# Side-chain choices in a minibinder against a PRD domain protein

The target was a PRD domain protein of the TIGR03582 family from Eubacteriales, and the sequence used may represent a single domain of it. Its binding site was formed mainly by helices, with contributions from loops, and mixed hydrophobic patches with polar and charged groups.

Target sequence: MKFLNTLLKNSELDPQIRDEIIQSYQEVKEKLKVSEISMDEDGEFMFSNHILALIKRVKTHSFVEDMEEEDFEQVSKEAFDTAESLVKDLFEKEHIPINKTEVFLVATHIEMAIQKQKEVKDYE

Starting binder sequence: MLKRAMQIQVENLKKLVEGLPSQKYADKIEKAINDGLDADKVVEVSEEMIDFVFKNPPKSNKFLIIFHLVSLVEFGEFLIEVRKAAAE

Backbone model:
């Protein structure tokens, strides 16, 4: 919570929008916890920062430029489906379609976490 | 933690763009990180590089290049906000 509090406490955002961002962030983190995806400290920091930035982009309707489906070959179906489930409600709350490129960015964080979990299990 | 995270991103980015026209942007980002962690410069150059990559797409690794650049923008923006909060 230090990370979130630091970014939002001194933001020039409307207090109502700030509260919505906090709630959305906490919902994503809760869904991640339920998914049983494990992240180390560095991975969790990177993911958390990305999710906060994504929520801000959803609120401003200002997304990363669309990429072609062929660009996304390095992301597993498991990682994509997980990422979609984590963030789809963000888009639905704003009444906009799910942005596929943004989901793939989240899925890359999930894929990295899945691969690190496999490496840990291999040594146990 | 933040400087290390940004160094990791730019190191991976440099590997992906070695020998490509976009390499000059990655070198500028690395310098901005190593020479005083100039967050504004990191954001500026990373956004310029994103635009360049979309206009001049490489044969491979476009998504990974964009992923690392988006991460750098997001880290830079976070640092700008942290510094703004500390000044207030």

All structures and binding effects described here were computed, and experiments might show something different.

The 88-residue binder met the target chiefly through helix 4. Early in that helix, Phe63 and Phe67 lay against the target's Leu105 and Thr108. Midway along, Glu74 faced the target's His50 and Arg57, and farther on, Phe75 and Phe78 joined helix 1 around the target's Phe45. Each variant was made from the best design so far, called the working design, and compared with it.

## The periphery and the polar centre

The first variant combined F54I and K84M, which together seemed to hurt predicted binding severely. Phe54, in binder helix 3, had rested against the target's Glu65 and Met67, whereas isoleucine only grazed Met67. Methionine at binder position 84 gave up the lysine's salt bridge to the target's Glu12. The binder also shifted, and its Lys62 and Phe63 left Met67. Lost packing, lost charge pairing or both could have been responsible, and the pair was discarded.

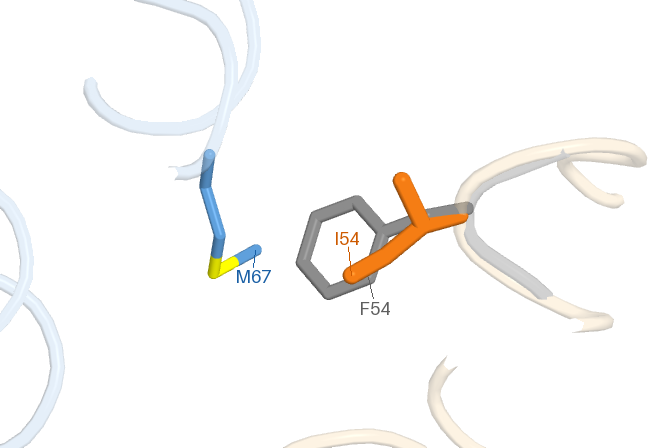
F54I near target Met67, with the old binder laid onto the new pose; close-ups show the old side chain in gray, the new in orange and target residues in blue. Throughout, dashed lines are the polar contacts of just the one model drawn; some don't hold up in repeat predictions, and the text doesn't count them.

Where K62R and E74L were made together, predicted affinity fell steeply. The binder's Lys62 had touched the target's Met67 and Asp71, while its Glu74 had formed hydrogen bonds with Asn49 and His50 and a salt bridge with Arg57. This variant could not be placed reliably, so its contacts were unknown. Leucine cannot reproduce the polar interactions of a carboxylate, which made E74L the likelier cause, although the effects were not separated.

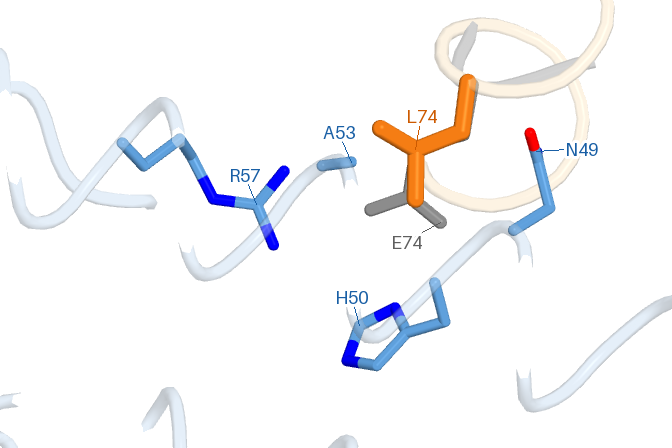
E74L beside target Asn49, His50, Ala53 and Arg57, with the variant laid onto the earlier design's pose.

## The contact face of helix 4

The substitution F63W left the binder on par with the working design in predicted binding. Tryptophan kept the phenylalanine's contacts with the target's Asp71, Phe104 and Thr108, but exchanged Met67, Phe72 and Leu105 for Gln74 and Val75. Elsewhere, binder helix 1 gained some packing while the binder's Phe67 lost some. The larger ring apparently redistributed contacts without net benefit, and it was not kept.

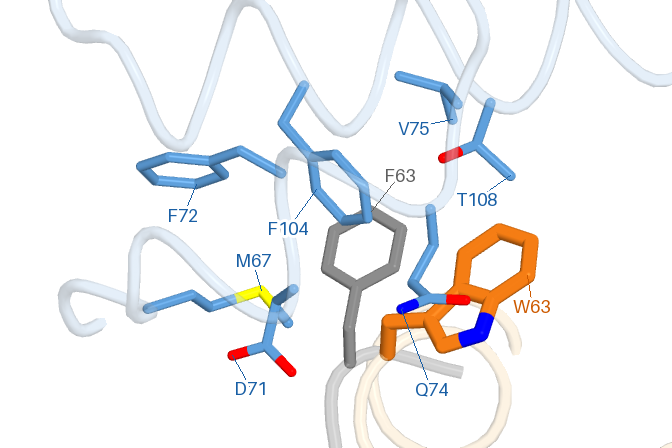
F63W among target Met67, Asp71, Phe72, Gln74, Val75, Phe104 and Thr108.

F78L seemed not to matter for predicted binding. The binder's Phe78 had lain against the target's Phe3, Leu7 and Phe45, whereas leucine only brushed Phe45 and Asn49. That this packing could be surrendered so cheaply suggested that the ring contributed little overall, though a new contact between binder Ile8 and target Met46 may have compensated. The working design was unchanged.

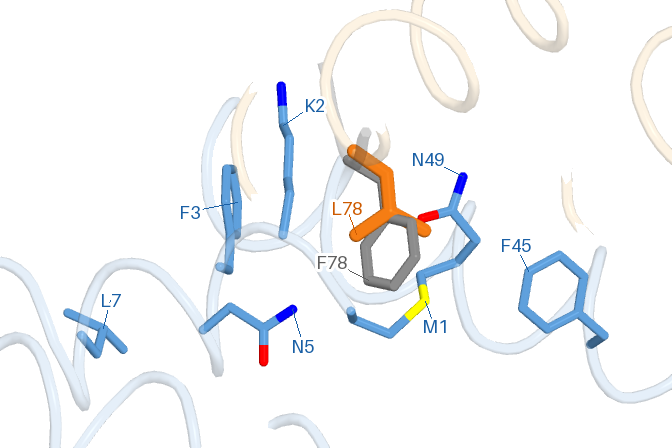
F78L with target residues including Phe3, Leu7, Phe45 and Asn49.

With E74R, the binder's computed affinity dropped sharply. No dependable bound arrangement emerged, so only the original contacts could guide interpretation. Glutamate had paired with the target's Arg57 and hydrogen-bonded to His50, and arginine would bring a longer, positively charged side chain to the same place. Repulsion and lost polar bonds were plausible causes. Because this substitution stood alone, it tied the loss directly to binder position 74, where glutamate was retained.

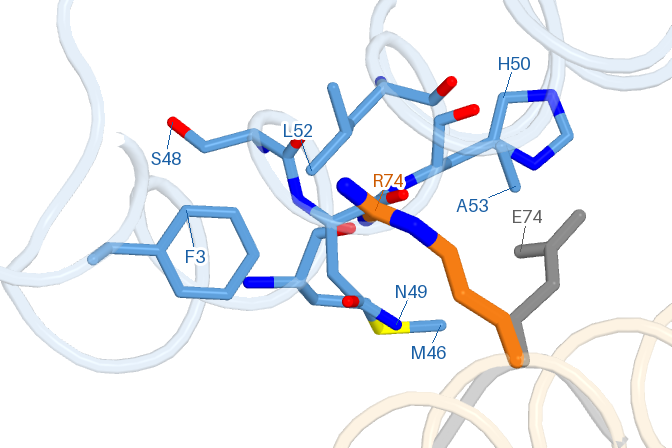
E74R near target residues including Asn49, His50 and Ala53, with the variant laid onto the earlier design's pose.

In terms of modelled binding, F75L made the binder superior to the working design. The binder's Phe75 had contacted the target's Phe45, Met46 and Asn49, and leucine kept only Phe45. Helix 1, however, gained packing, with binder Arg4 against target Asp42 and binder Ala5 against Phase45's region at both Phe45 and Met46. A less bulky side chain may have let this neighbouring helix settle against the target. The variant became the working design.

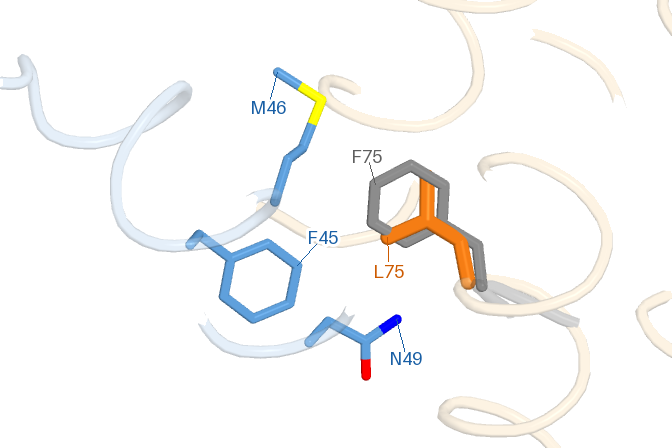
F75L beside target Phe45, Met46 and Asn49.

F78S, made on this new background, seemed to help predicted binding. The ring had touched the target's Phe3, Leu7, Phe45 and Asn49; serine stayed in contact with Leu7 and formed a hydrogen bond to Asn49. The binder's Leu75 also moved from Phe45 to Asn49, and its Lys84 gained a backbone hydrogen bond with the target's Asn10. Since leucine at position 78 had been neutral, albeit before F75L, the benefit plausibly came from offering the asparagine amide a small polar partner. F78S was carried forward.

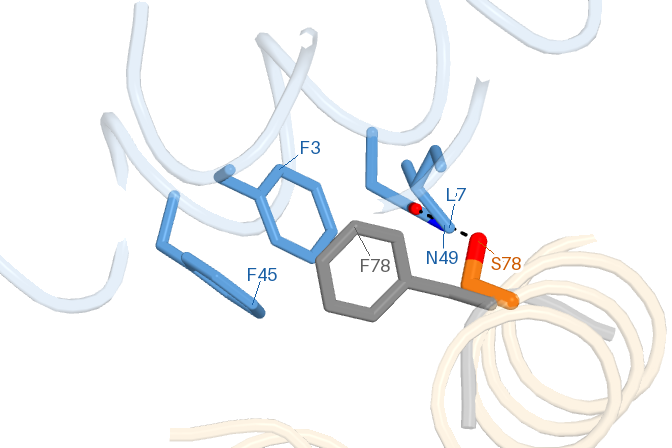
F78S with target Phe3, Leu7, Phe45 and Asn49.

## Helix 1 and the first turns of helix 4

When L2F and I66V were introduced together, predicted affinity was preserved. In binder helix 1, Leu2 had reached the target's Phe3 and Phe45, while phenylalanine met only Phe45. In helix 4, valine maintained the isoleucine's contact with the target's Met67. Both positions remained hydrophobic and kept a hydrophobic partner, which may explain the tolerance. Neither substitution was adopted.

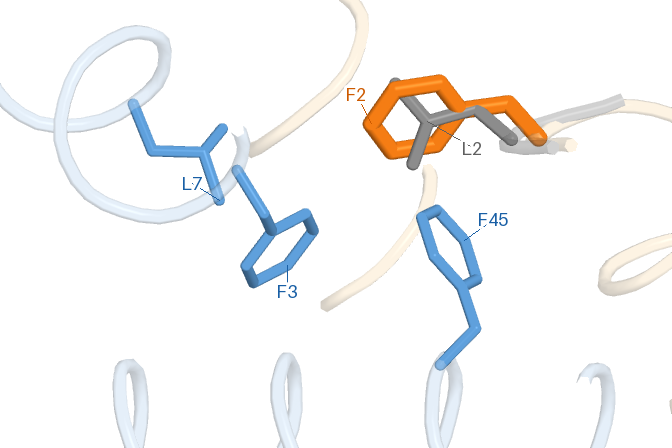
L2F near target Phe3, Leu7 and Phe45.

F63G with E88Q gave a binder expected to surpass the working design. Glycine abandoned the ring's packing against the target's Met67, Asp71, Phe72, Phe104 and Leu105, but both Gly63 and its binder neighbour Leu64 formed backbone hydrogen bonds with the target's Gln74. Removing the side chain may have let the start of the helix approach this polar group. The binder's terminal residue 88 only skimmed the target's Asn10 before and after. The contacts therefore pointed to F63G, but a contribution from removing the glutamate's charge could not be excluded. Both substitutions entered the working design.

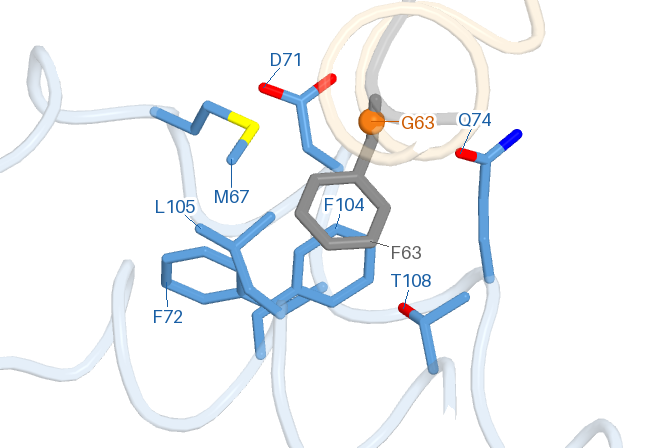
F63G among target Met67, Asp71, Phe72, Gln74, Phe104, Leu105 and Thr108.

## The middle of helix 4 and adjoining helix 3

L75E appeared to make little difference to computed binding. The binder's Leu75 had leaned on the target's Asn49, whereas glutamate made only glancing contact with Met46 and Asn49. Binder Met1 also lost touch with target Glu41. Tolerance of a charge suggested that position 75 was not serving as a hydrophobic anchor, consistent with the idea that F75L had acted by relieving bulk. Leucine stayed.

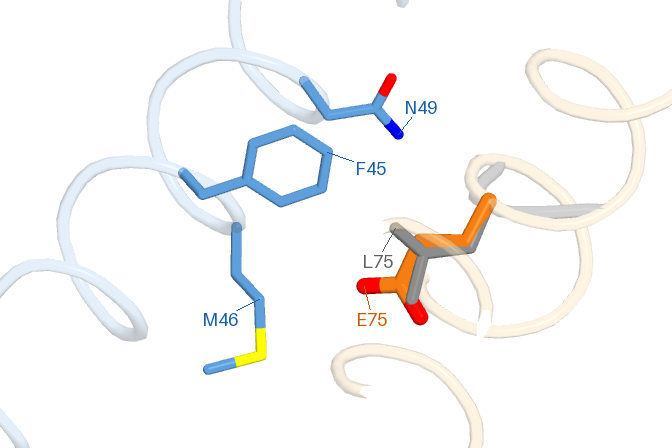
L75E beside target Phe45, Met46 and Asn49.

Where F67I was made, predicted affinity declined greatly. The binder's Phe67 had spanned the target's Leu105, Thr108, His109 and Met112, but isoleucine reached only Leu105 and Thr108. The backbone hydrogen bond between binder Gly63 and target Gln74 disappeared as well. A shorter, branched side chain presumably could not cover this helical surface as a flat aromatic ring did, despite being hydrophobic. Phe67 was retained.

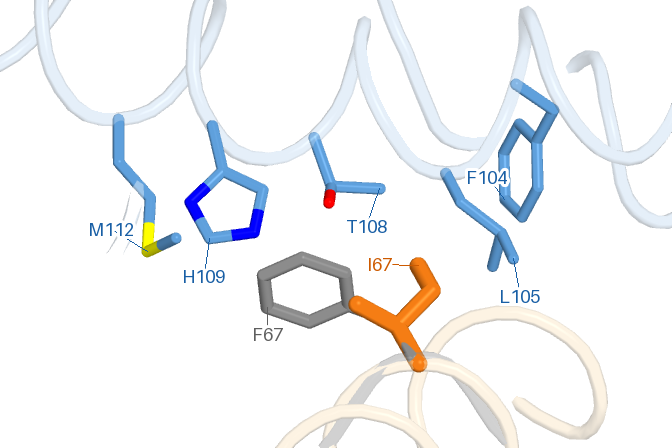
F67I against target Phe104, Leu105, Thr108, His109 and Met112.

F54R put the binder roughly level with the working design in modelled binding. Phenylalanine had packed against the target's loop residues Glu65 and Met67. Arginine lost Met67 but formed a salt bridge with Glu65 and hydrogen bonds to the backbone of Glu65 and Asp66, while binder Lys62 gained a salt bridge with target Glu68. On this acidic loop, polar interactions apparently replaced aromatic packing at about equal value. The substitution was not taken forward.

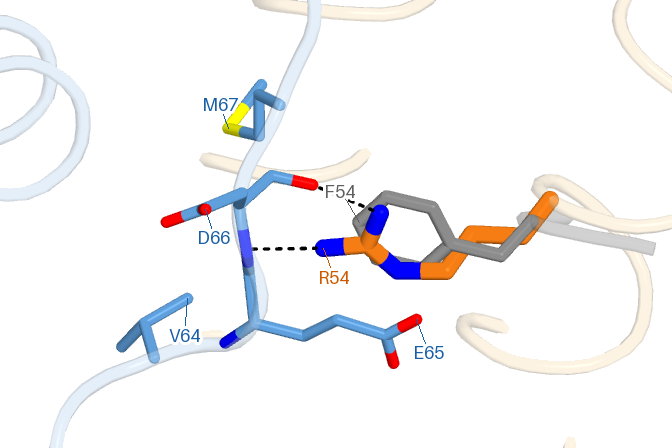
F54R alongside target Val64, Glu65, Asp66 and Met67.

The combination of E74T and K84E seemed to hurt predicted binding. Threonine touched the target's Asn49 but lacked the glutamate's hydrogen bonds and its salt bridge to Arg57. The binder's Lys84 had by now been only in light contact with the target's Asn10, and glutamate there found no steady partner. A new salt bridge between binder Glu81 and target Lys56 evidently did not make up the difference. The result agreed with the earlier variants at position 74, though K84E may have contributed, and both were set aside.

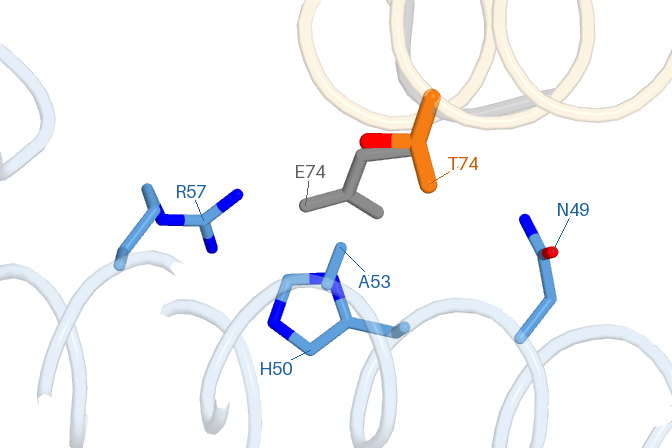
E74T facing target Asn49, His50, Ala53 and Arg57.

## The hydrophobic margins

With V82S, computed affinity held steady. Val82, late in binder helix 4, had only grazed the target's Thr6 and Leu7, and serine made no lasting contact. Binder Ser78 lost its packing against Leu7, while binder Met1 gained contact with the target's Phe3. Valine probably had little interaction to lose, and the working design stood.

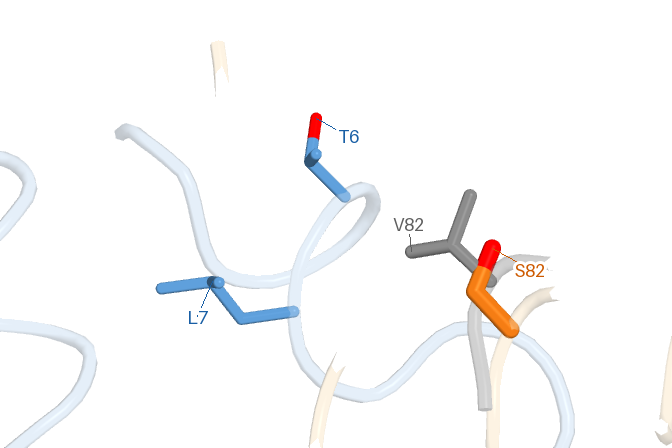
V82S near target Thr6 and Leu7.

Q9R together with V82I produced a binder predicted to match the working design. Arginine in binder helix 1 lay against the target's Met46, as glutamine had, perhaps because both offer a run of methylene groups. Isoleucine at position 82 made firmer contact with the target's Leu7. The added packing brought no evident advantage to the pair, which was not kept.

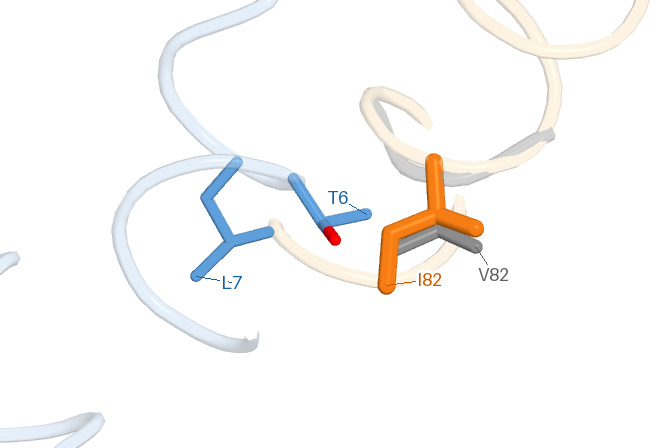
V82I near target Thr6 and Leu7.

V82M seemed to have little bearing on predicted binding. The longer, flexible methionine packed against the target's Phe3 and Leu7, and the binder's Leu2 and Ala85 gained contacts with Phe3 and Asn10, respectively. The contacts alone did not explain why nothing was gained, but the serine, isoleucine and methionine variants together suggested a permissive position. Valine remained.

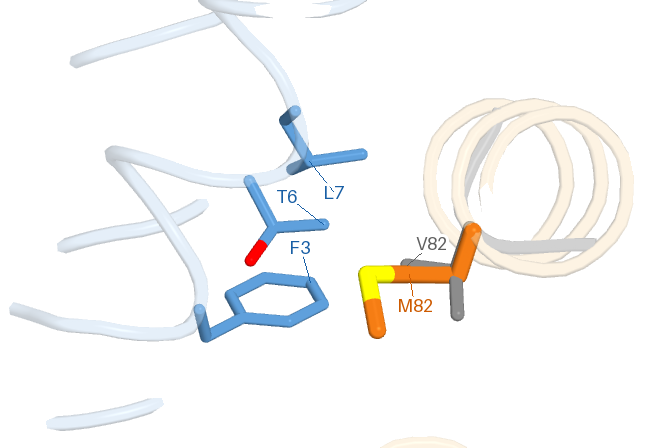
V82M with target Phe3, Thr6 and Leu7.

Where I66L was made, expected affinity was essentially unchanged. Leucine met the target's Met67 just as isoleucine had, although the binder's Phe54 lost its own contact with that methionine. Taken with the earlier valine variant, this suggested that the exact branching of the aliphatic side chain mattered little. Ile66 was kept.

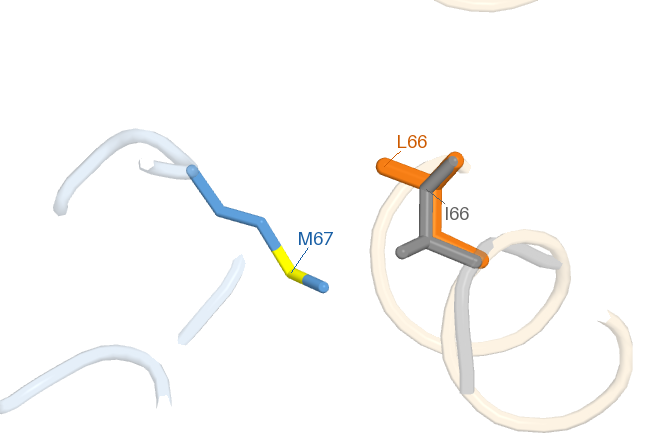
I66L beside target Met67.

## The interface as a whole

The best design overall carried F63G, F75L, F78S and E88Q. It was predicted to bind far better than the starting design, and its interface was modelled with confidence.

Final binder sequence: MLKRAMQIQVENLKKLVEGLPSQKYADKIEKAINDGLDADKVVEVSEEMIDFVFKNPPKSNKGLIIFHLVSLVELGESLIEVRKAAAQ

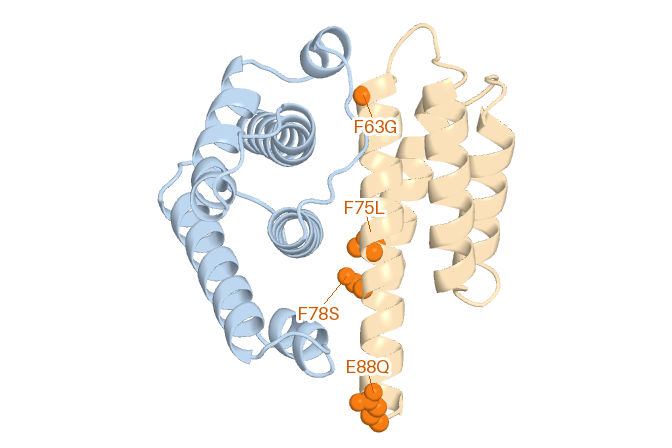
The whole final complex, with the target in pale blue, the binder in pale orange and side chains that differ from the start as orange spheres.

The predictions favored a binder anchored by two chemically different residues on helix 4. Position 67 called for a broad aromatic side chain across the target's Leu105, Thr108, His109 and Met112, and position 74 for a glutamate to engage the target's His50 and Arg57. Around these anchors, smaller residues were preferred. Leucine at 75 accompanied closer packing of helix 1, serine at 78 bonded to the target's Asn49, and glycine at 63, tested only with E88Q, accompanied backbone bonding to the target's Gln74.

Elsewhere the predictions allowed more freedom. Binder position 54 accepted phenylalanine or arginine against the acidic loop, position 66 accepted several aliphatic residues, and extra hydrophobic bulk at 82 earned nothing. The changes they argued against were shortening Phe67 to isoleucine, removing or reversing the charge of Glu74, and combining F54I with K84M.